# A minibinder for the UPF0374 protein from Pullulanibacillus

Target: MSVFNLPKKGDKVKIMSYKHNGHVHRIWDETLVLHCQEDYLIGGNHETLVTESSGKSWRTKGSAIVYFSTKHWFNVIALLYERGTEYYCNIATPAGWDGEALTYIDYDLDLSVKSDGSVTLLDEDEFTLHQRQMNYPKPILSLIDNGVRELRQWITEQKGLFNQNELEKWSHDYQHLFKEN

Starting binder: RKTWDELMEQFMEAFREARKALFKRIKKRKKGKLTLEERQEIFREFFRLFGEFFEEFEEEYEAEKKQ

The two are predicted to dock like this:
């Protein structure tokens, strides 16, 4: 049971990621909740402000549909480019709602899915360095490996946001709600 | 004697309970209206405390593996 009432459709929330040492990694300033259940949240954002650990900020390009799980060790960002959808997926703890922000711990590894369907595992060098510097415990390493495996399975099976019909539905819902804001 | 799956379930339960405790502390302070610095302080405390738990878990795992 959540400590706070869950966000609901139409709410605007922050997304805050941390590294294993407790430092803030990245903050997405505003994401519109499209759907929220105990198990997962679907959100949308458009040109939202992103703040990096350095303090530098930038705005995202275009619109994105995002998926966060309370169980899986990954989250999914579907980038809705005109030339075709691309995905950026973080290997991370399941998300938690802290009353203002959707929070998770980022574990360095990412999967990128290009519009041609190619899948690339990113930042293995960063993962190796951080694992050593922060002494990632064995249970965390196991969950990270599991997260990568499950995410690759979702991509192959076109589950969740990798299913084009589902993505189109959420994109449509987001466009409707975005016009009202 | 515990299986790896049972140990991982215990680990995830401890993680969820620790995070729940963390969020309760956020809720008590300023009704969840914390500055970024205050949030980082609370998260660092969470990881400091949970780090000791990671060490205990690894010791239990190594002991079970030897049996």
């Amino acid at each position: 049971m959540s400590v706070f009432n869950l966000p609901k459709k139409g709410d605007k929330v922050k997304i805050m990621s941390y590294k294993h040492n407790g430092h803030v990694h990245r903050i997405w300033d505003e994401t519109l909740v499209l759907h929220c259940q105990e198990d997962y949240l679907i959100g949308g954002n458009h040109e939202t402000l992103v703040t990096e650990s350095s303090g530098k900020s930038w705005r995202t390009k275009g619109s994105a549909i995002v998926y966060f799980s309370t169980k899986h060790w990954f989250n999914v960002i579907a980038l809705l480019y005109e030339r075709g959808t691309e995905y950026y997926c973080n290997i991370a703890t399941p998300a938690g709602w802290d009353g203002e922000a959707l929070t998770y711990i980022d574990y360095d590894l990412d999967l990128s899915v290009k519009s041609d369907g190619s899948v690339t595992l990113l930042d293995e060098d960063e993962f190796t360095l951080h694992q050593r510097q922060m002494n990632y415990p064995k249970p965390i390493l196991s969950l990270i490996d599991n997260g990568v495996r499950e995410l690759r399975q979702w991509i192959t099976e076109q589950k969740g946001l990798f299913n084009q019909n589902e993505l189109e539905k959420w994109s449509h819902d987001y466009q409707h709600l975005f016009k009202e804001n | 004697r515990k299986t790896w799956d049972e140990l991982m379930e215990q680990f995830m339960e401890a993680f969820r309970e620790a995070r729940k405790a963390l969020f309760k502390r956020i809720k008590k302070r300023k009704k969840g209206k914390l500055t970024l610095e205050e949030r980082q302080e609370i998260f660092r405390e969470f990881f400091r405390l949970f780090g000791e738990f990671f060490e205990e878990f690894e010791e239990e795992y190594e002991a079970e593996k030897k049996q």

All structures and binding effects described here are computed predictions, and none has been measured in the laboratory.

## The hydrophobic face of the binder helices

With F11W+Q40L+F47E, predicted affinity decreases sharply from that of the starting binder, the initial parent sequence. In the parent, F11 rests on target P139, I140 and L143, Q40 hydrogen-bonds to the backbone of target V24, and F47 lies against target H20, G22 and I105. The new design has no reliable pose. Leucine cannot make the side-chain hydrogen bond, and glutamate puts a charge where a ring was packed, so either may contribute.

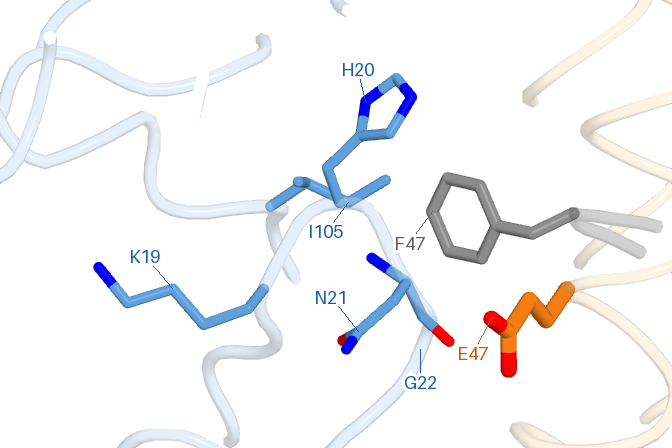
F47E near target H20, G22 and I105, with the old side chain in gray, the new one in orange and target residues in blue. Here and below, any dashes link polar atoms that lie close in one sampled model; the text follows the consensus of the predictions, so the two can differ.

M12F+F23I+F57K also brings a large decrease in predicted affinity. The parent's M12 touches target W73 and L143, F23 spans target V3 and G96 to D98, and F57 meets target P139. The edited binder cannot be placed with confidence, but isoleucine plausibly covers less of that broad patch than phenylalanine.

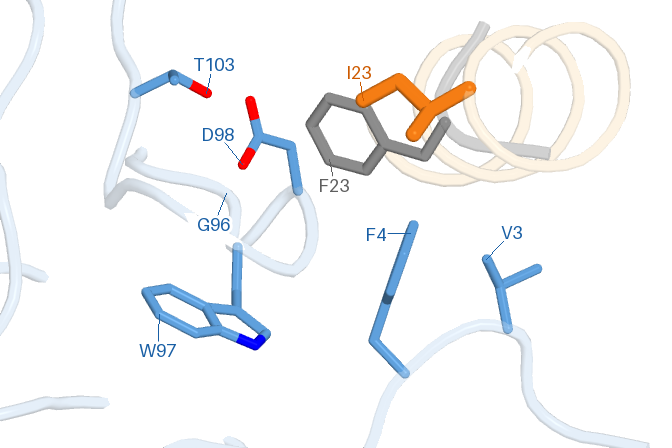
F23I beside target V3, G96, W97 and D98.

For F15L+K24L+E62Q, predicted affinity falls steeply. The edits shrink the side chain on target T93, remove the binder's charge beside target V3, and neutralize the salt-bridge partner of target K138. Without a dependable pose, their effects cannot be separated.

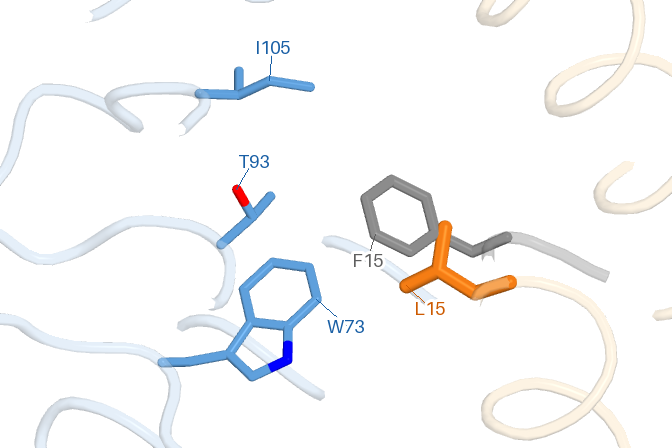
F15L with target W73, T93 and I105.

## Around target V3, G22 and P139

F11V+K20F+R44K decreases predicted affinity. Binder V11 keeps target P139 but does not reach I140 or L143, and binder F54 loses target H20. The new F20 touches target V3 as lysine did, while K44 adds target H23 to its contact with G22. Thinner hydrophobic packing may matter in this combination.

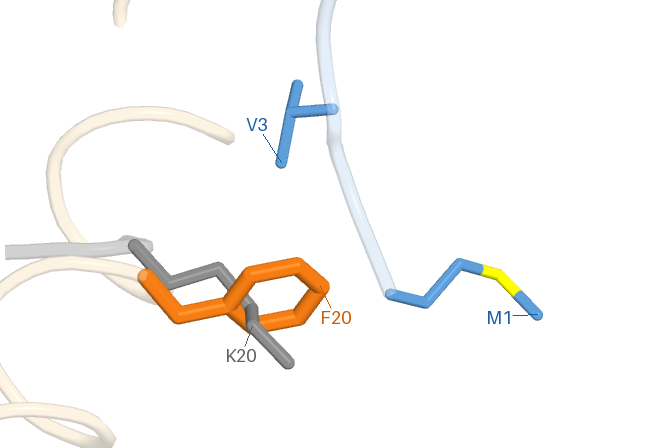
K20F next to target M1 and V3.

Predicted affinity drops far below the parent's with I26Y+K27I+L36M, and no trustworthy pose emerges. Binder I26 only grazes target F4 and D98 in the parent, and L36 sits on target V24 and I27. Binder K27 lies along target V3 and F4 and hydrogen-bonds to the V3 backbone, a bond that an isoleucine side chain cannot supply.

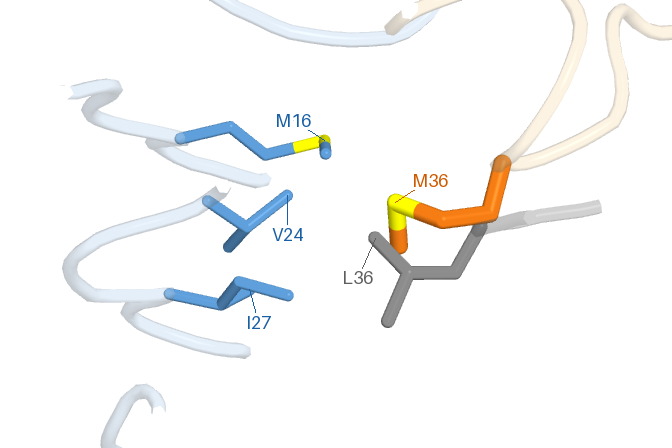
L36M among target M16, V24 and I27.

R44K+F54I+F57L leaves predicted affinity about unchanged, and the parent stays. Binder K44 gains a hydrogen bond to target H23. Meanwhile I54 keeps target P137 but gives up H20 and I140, and L57 no longer holds target P139, which binder W4 now touches. These gains and losses may cancel.

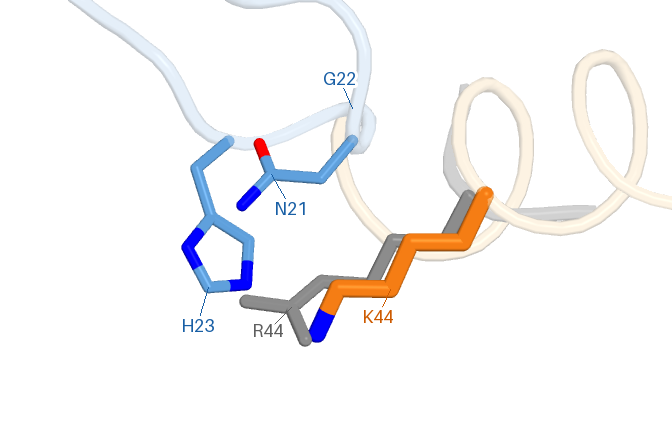
R44K beside target N21, G22 and H23.

## The target's T93 to E100 stretch and its neighbors

A large decrease in predicted affinity follows R19S+I26M+R39K. In the parent, R19 hydrogen-bonds to the backbone of target P94, and R39 touches target M16 while forming salt bridges with D98 and E100. The design's pose is uncertain. Lysine preserves the charge and position 26 has little contact to lose, so the much shorter serine is a reasonable suspect.

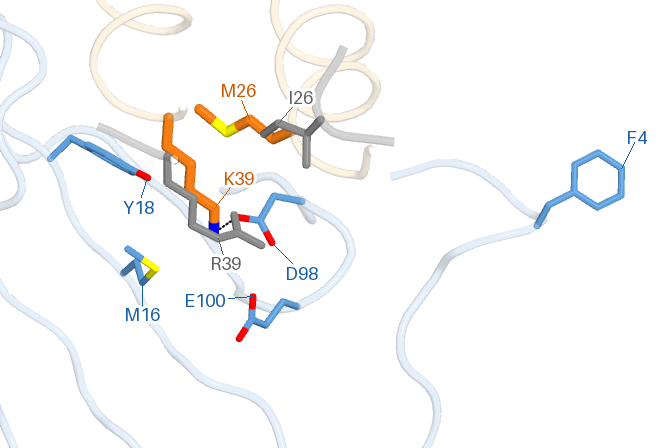
R39K and I26M with target F4, M16, D98 and E100.

With F11H+K20S+F43R, predicted affinity decreases. The binder shifts, H11 has no lasting target contact, and S20 touches target F4 instead of V3. Binder R43 keeps target Y18 and hydrogen-bonds to the G22 backbone, but loses T103. The binder's F15 also leaves target T93, and its R19 releases target P94. Polar replacements for these rings seem to unsettle the wider interface.

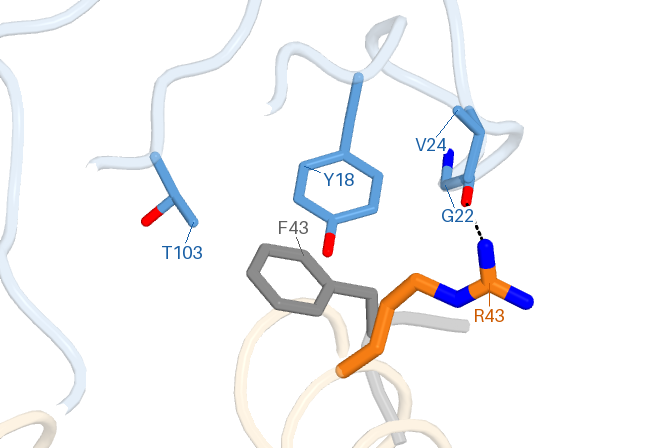
F43R near target Y18, G22 and T103.

W4F+F15Q+K24I decreases predicted affinity greatly. In a shifted pose, binder position 4 moves from target S142 to L143 and N146, Q15 trades packing on target T93 for a hydrogen bond to the P94 backbone, and I24 leaves target V3. Binder M8 and F11 both slip from target P139 toward W73, suggesting that helix 1 has lost its original seating.

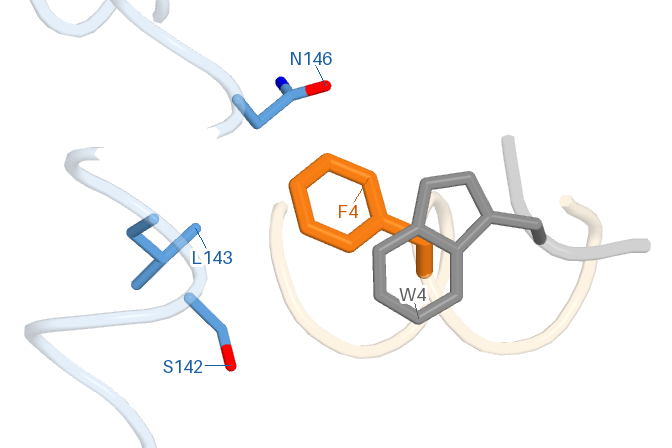
W4F with target S142, L143 and N146, showing the old binder laid onto the new pose.

## The target's P139 helix and acidic loop

Predicted affinity increases with M8L+Q40E+G51L, which becomes the parent sequence. Binder L8 packs against target P139 and S142, where methionine met P139 and L143, and E40 retains the hydrogen bond to target V24. Binder W4 and F54 gain target P139 as F57 loses it, and binder F43 gains target I105. L51 has no steady target contact here, although replacing a flexible glycine could stabilize helix 2. No single edit can take the credit.

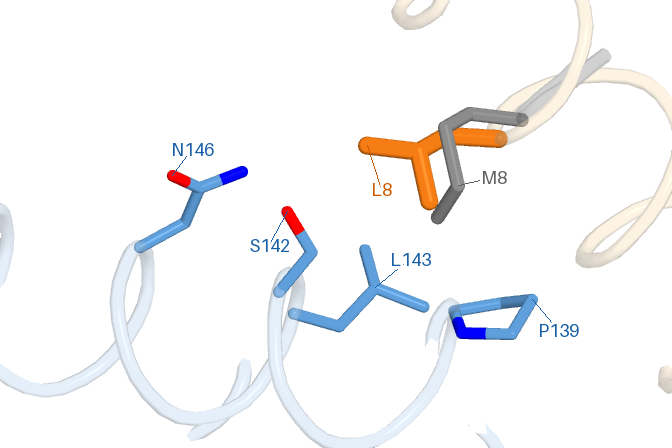
M8L against target P139, S142 and L143.

K27R+R39K+F54I decreases predicted affinity relative to this new parent. Binder K39 preserves the arginine's contacts with target M16, D98 and E100, and I54 adds target P137 to P139. Binder R27, however, leaves target F4 for D98 and G99, and binder K20 loses target V3. A looser hold on the target's N-terminus may explain the result.

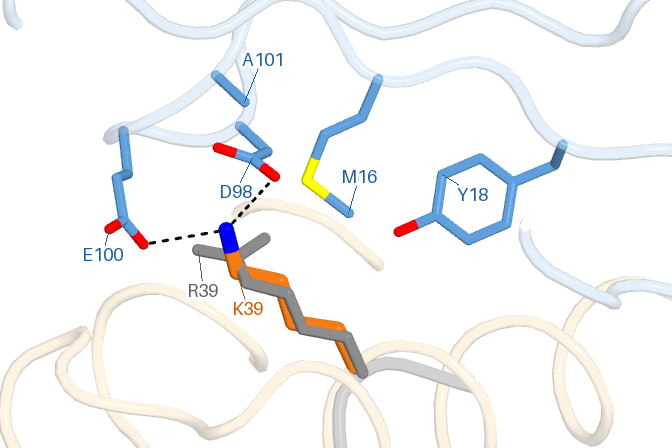
R39K with target M16, D98 and E100.

M12E+K24L+R39K increases predicted affinity, and these edits are carried forward. Methionine packed on target W73, P94 and L143, whereas E12 hydrogen-bonds to W73 and still touches L143. A carboxylate is a natural partner for the tryptophan's ring NH. Binder L24 offers target V3 a nonpolar surface, and K39 keeps its salt bridges while binder L36 takes over target M16. K24L and R39K both appeared in weaker-predicted designs, so their companion edits or background probably mattered there.

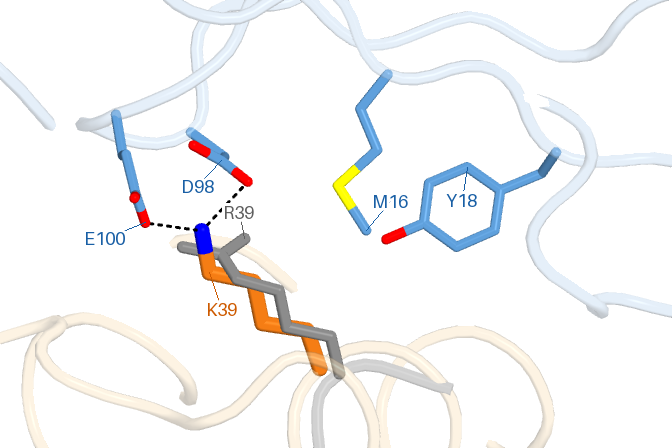
R39K beside target D98 and E100, with M16 and Y18 also drawn.

## Along helix 2, from target V24 to I140

There is little change in predicted affinity with L24A+E40D+R44H, so the parent is retained. Binder A24 still touches target V3. D40 keeps the hydrogen bond to target V24 and adds another to H23, while H44 stays against target G22 and H23 and gains hydrogen bonds to the N21 and G22 backbone. The extra bonds bring no evident benefit, perhaps because they replace bonds to water.

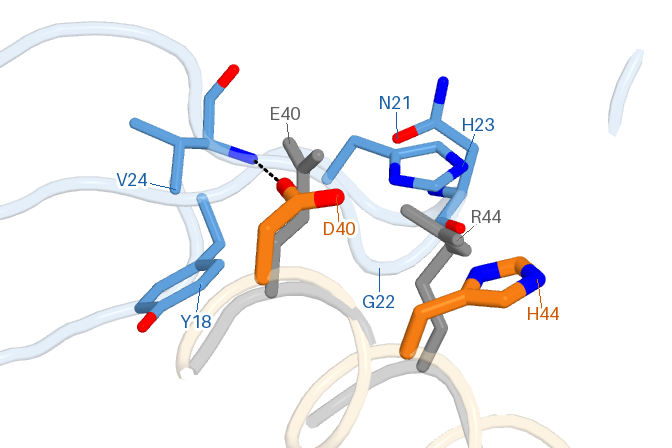
E40D and R44H along target N21 to V24.

For F11V+K31P+F54I, predicted affinity increases, giving a new parent sequence. Binder V11 again keeps only target P139, but I54 now extends from P139 to P137 and I140, and binder F50 also reaches I140. In the binder's loop, P31 packs on target F4, where lysine had no steady contact. Neighbors appear to compensate for the smaller valine, and proline may stiffen the loop, though no edit is isolated.

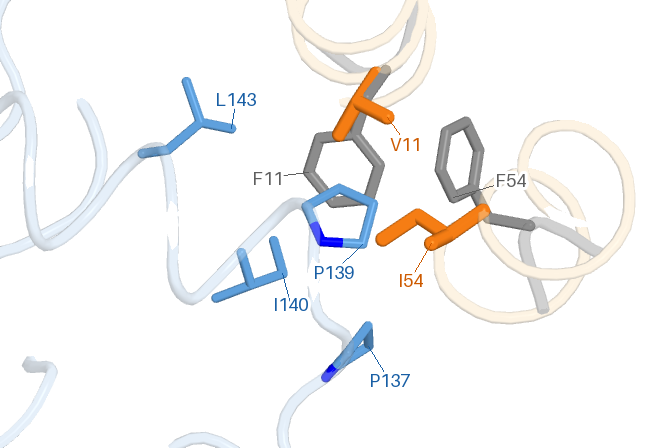
F11V and F54I with target P137, P139, I140 and L143.

V11I+R19K+E40I produces a large decrease in predicted affinity, and the parent stands. Binder I11 touches target P139 just as valine does. K19 loses the arginine's hydrogen bonds to the backbone of target P94 and A95, and I40 exchanges the bond to target V24 for packing on M16 and Y18. Binder K27 also lets go of target V3. The lost backbone bonds are a likely cause.

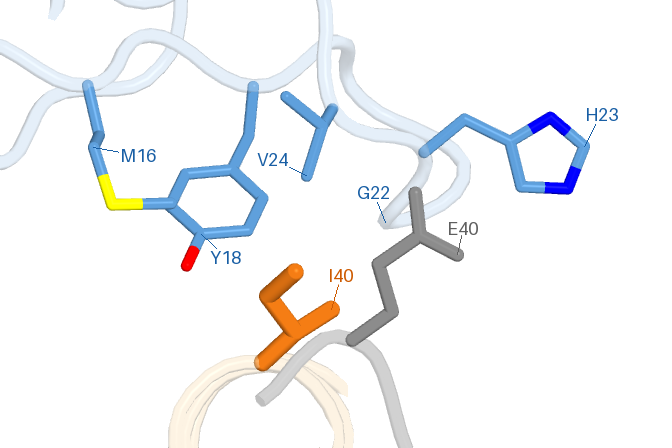
E40I near target M16, Y18 and V24.

## The interface as a whole

The best design carries M8L+F11V+M12E+K24L+K31P+R39K+Q40E+G51L+F54I. Its predicted affinity is far above the starting binder's, and its interface is modelled with confidence.

Final binder: RKTWDELLEQVEEAFREARKALFLRIKKRKPGKLTLEEKEEIFREFFRLFLEFIEEFEEEYEAEKKQ

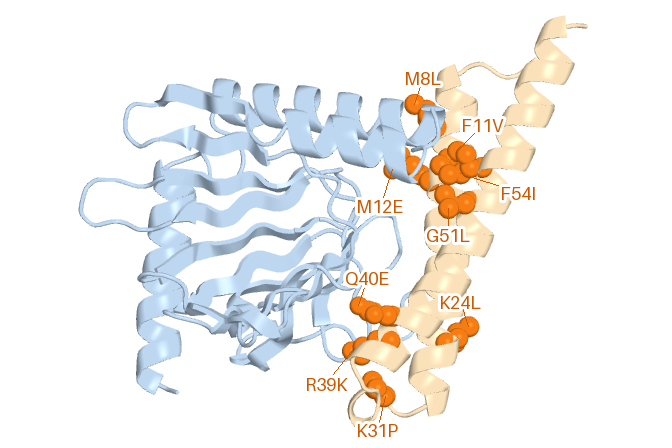
The final complex, with the target in pale blue, the binder in pale orange and side chains that differ from the start as orange spheres.

Because edits always came in groups, preferences at individual positions remain inferences. The predictions favor nonpolar cover of the target's P137 to L143 surface, supplied by binder W4, L8, V11, F50 and I54. Small branched residues suffice at 11 and 54 when their neighbors share the packing. Aromatic rings are favored at binder F15 on target T93, F23 on target V3 and G96 to D98, and F43 and F47 on target Y18, H20 and I105. Binder P31 adds contact with target F4.

The favored polar contacts are binder R19 to the backbone of target P94 and A95, binder K27 to the backbone of target V3, and binder E12 to target W73. Binder position 39 suits a positive charge facing target D98 and E100, and position 40 suits glutamine, glutamate or aspartate bonding to target V24. Positions 24 and 44 appear more tolerant. The predictions argue against replacing R19 or K27, even with another basic residue, against aliphatic side chains at 40, and against giving up the rings at 15, 23, 43 and 47.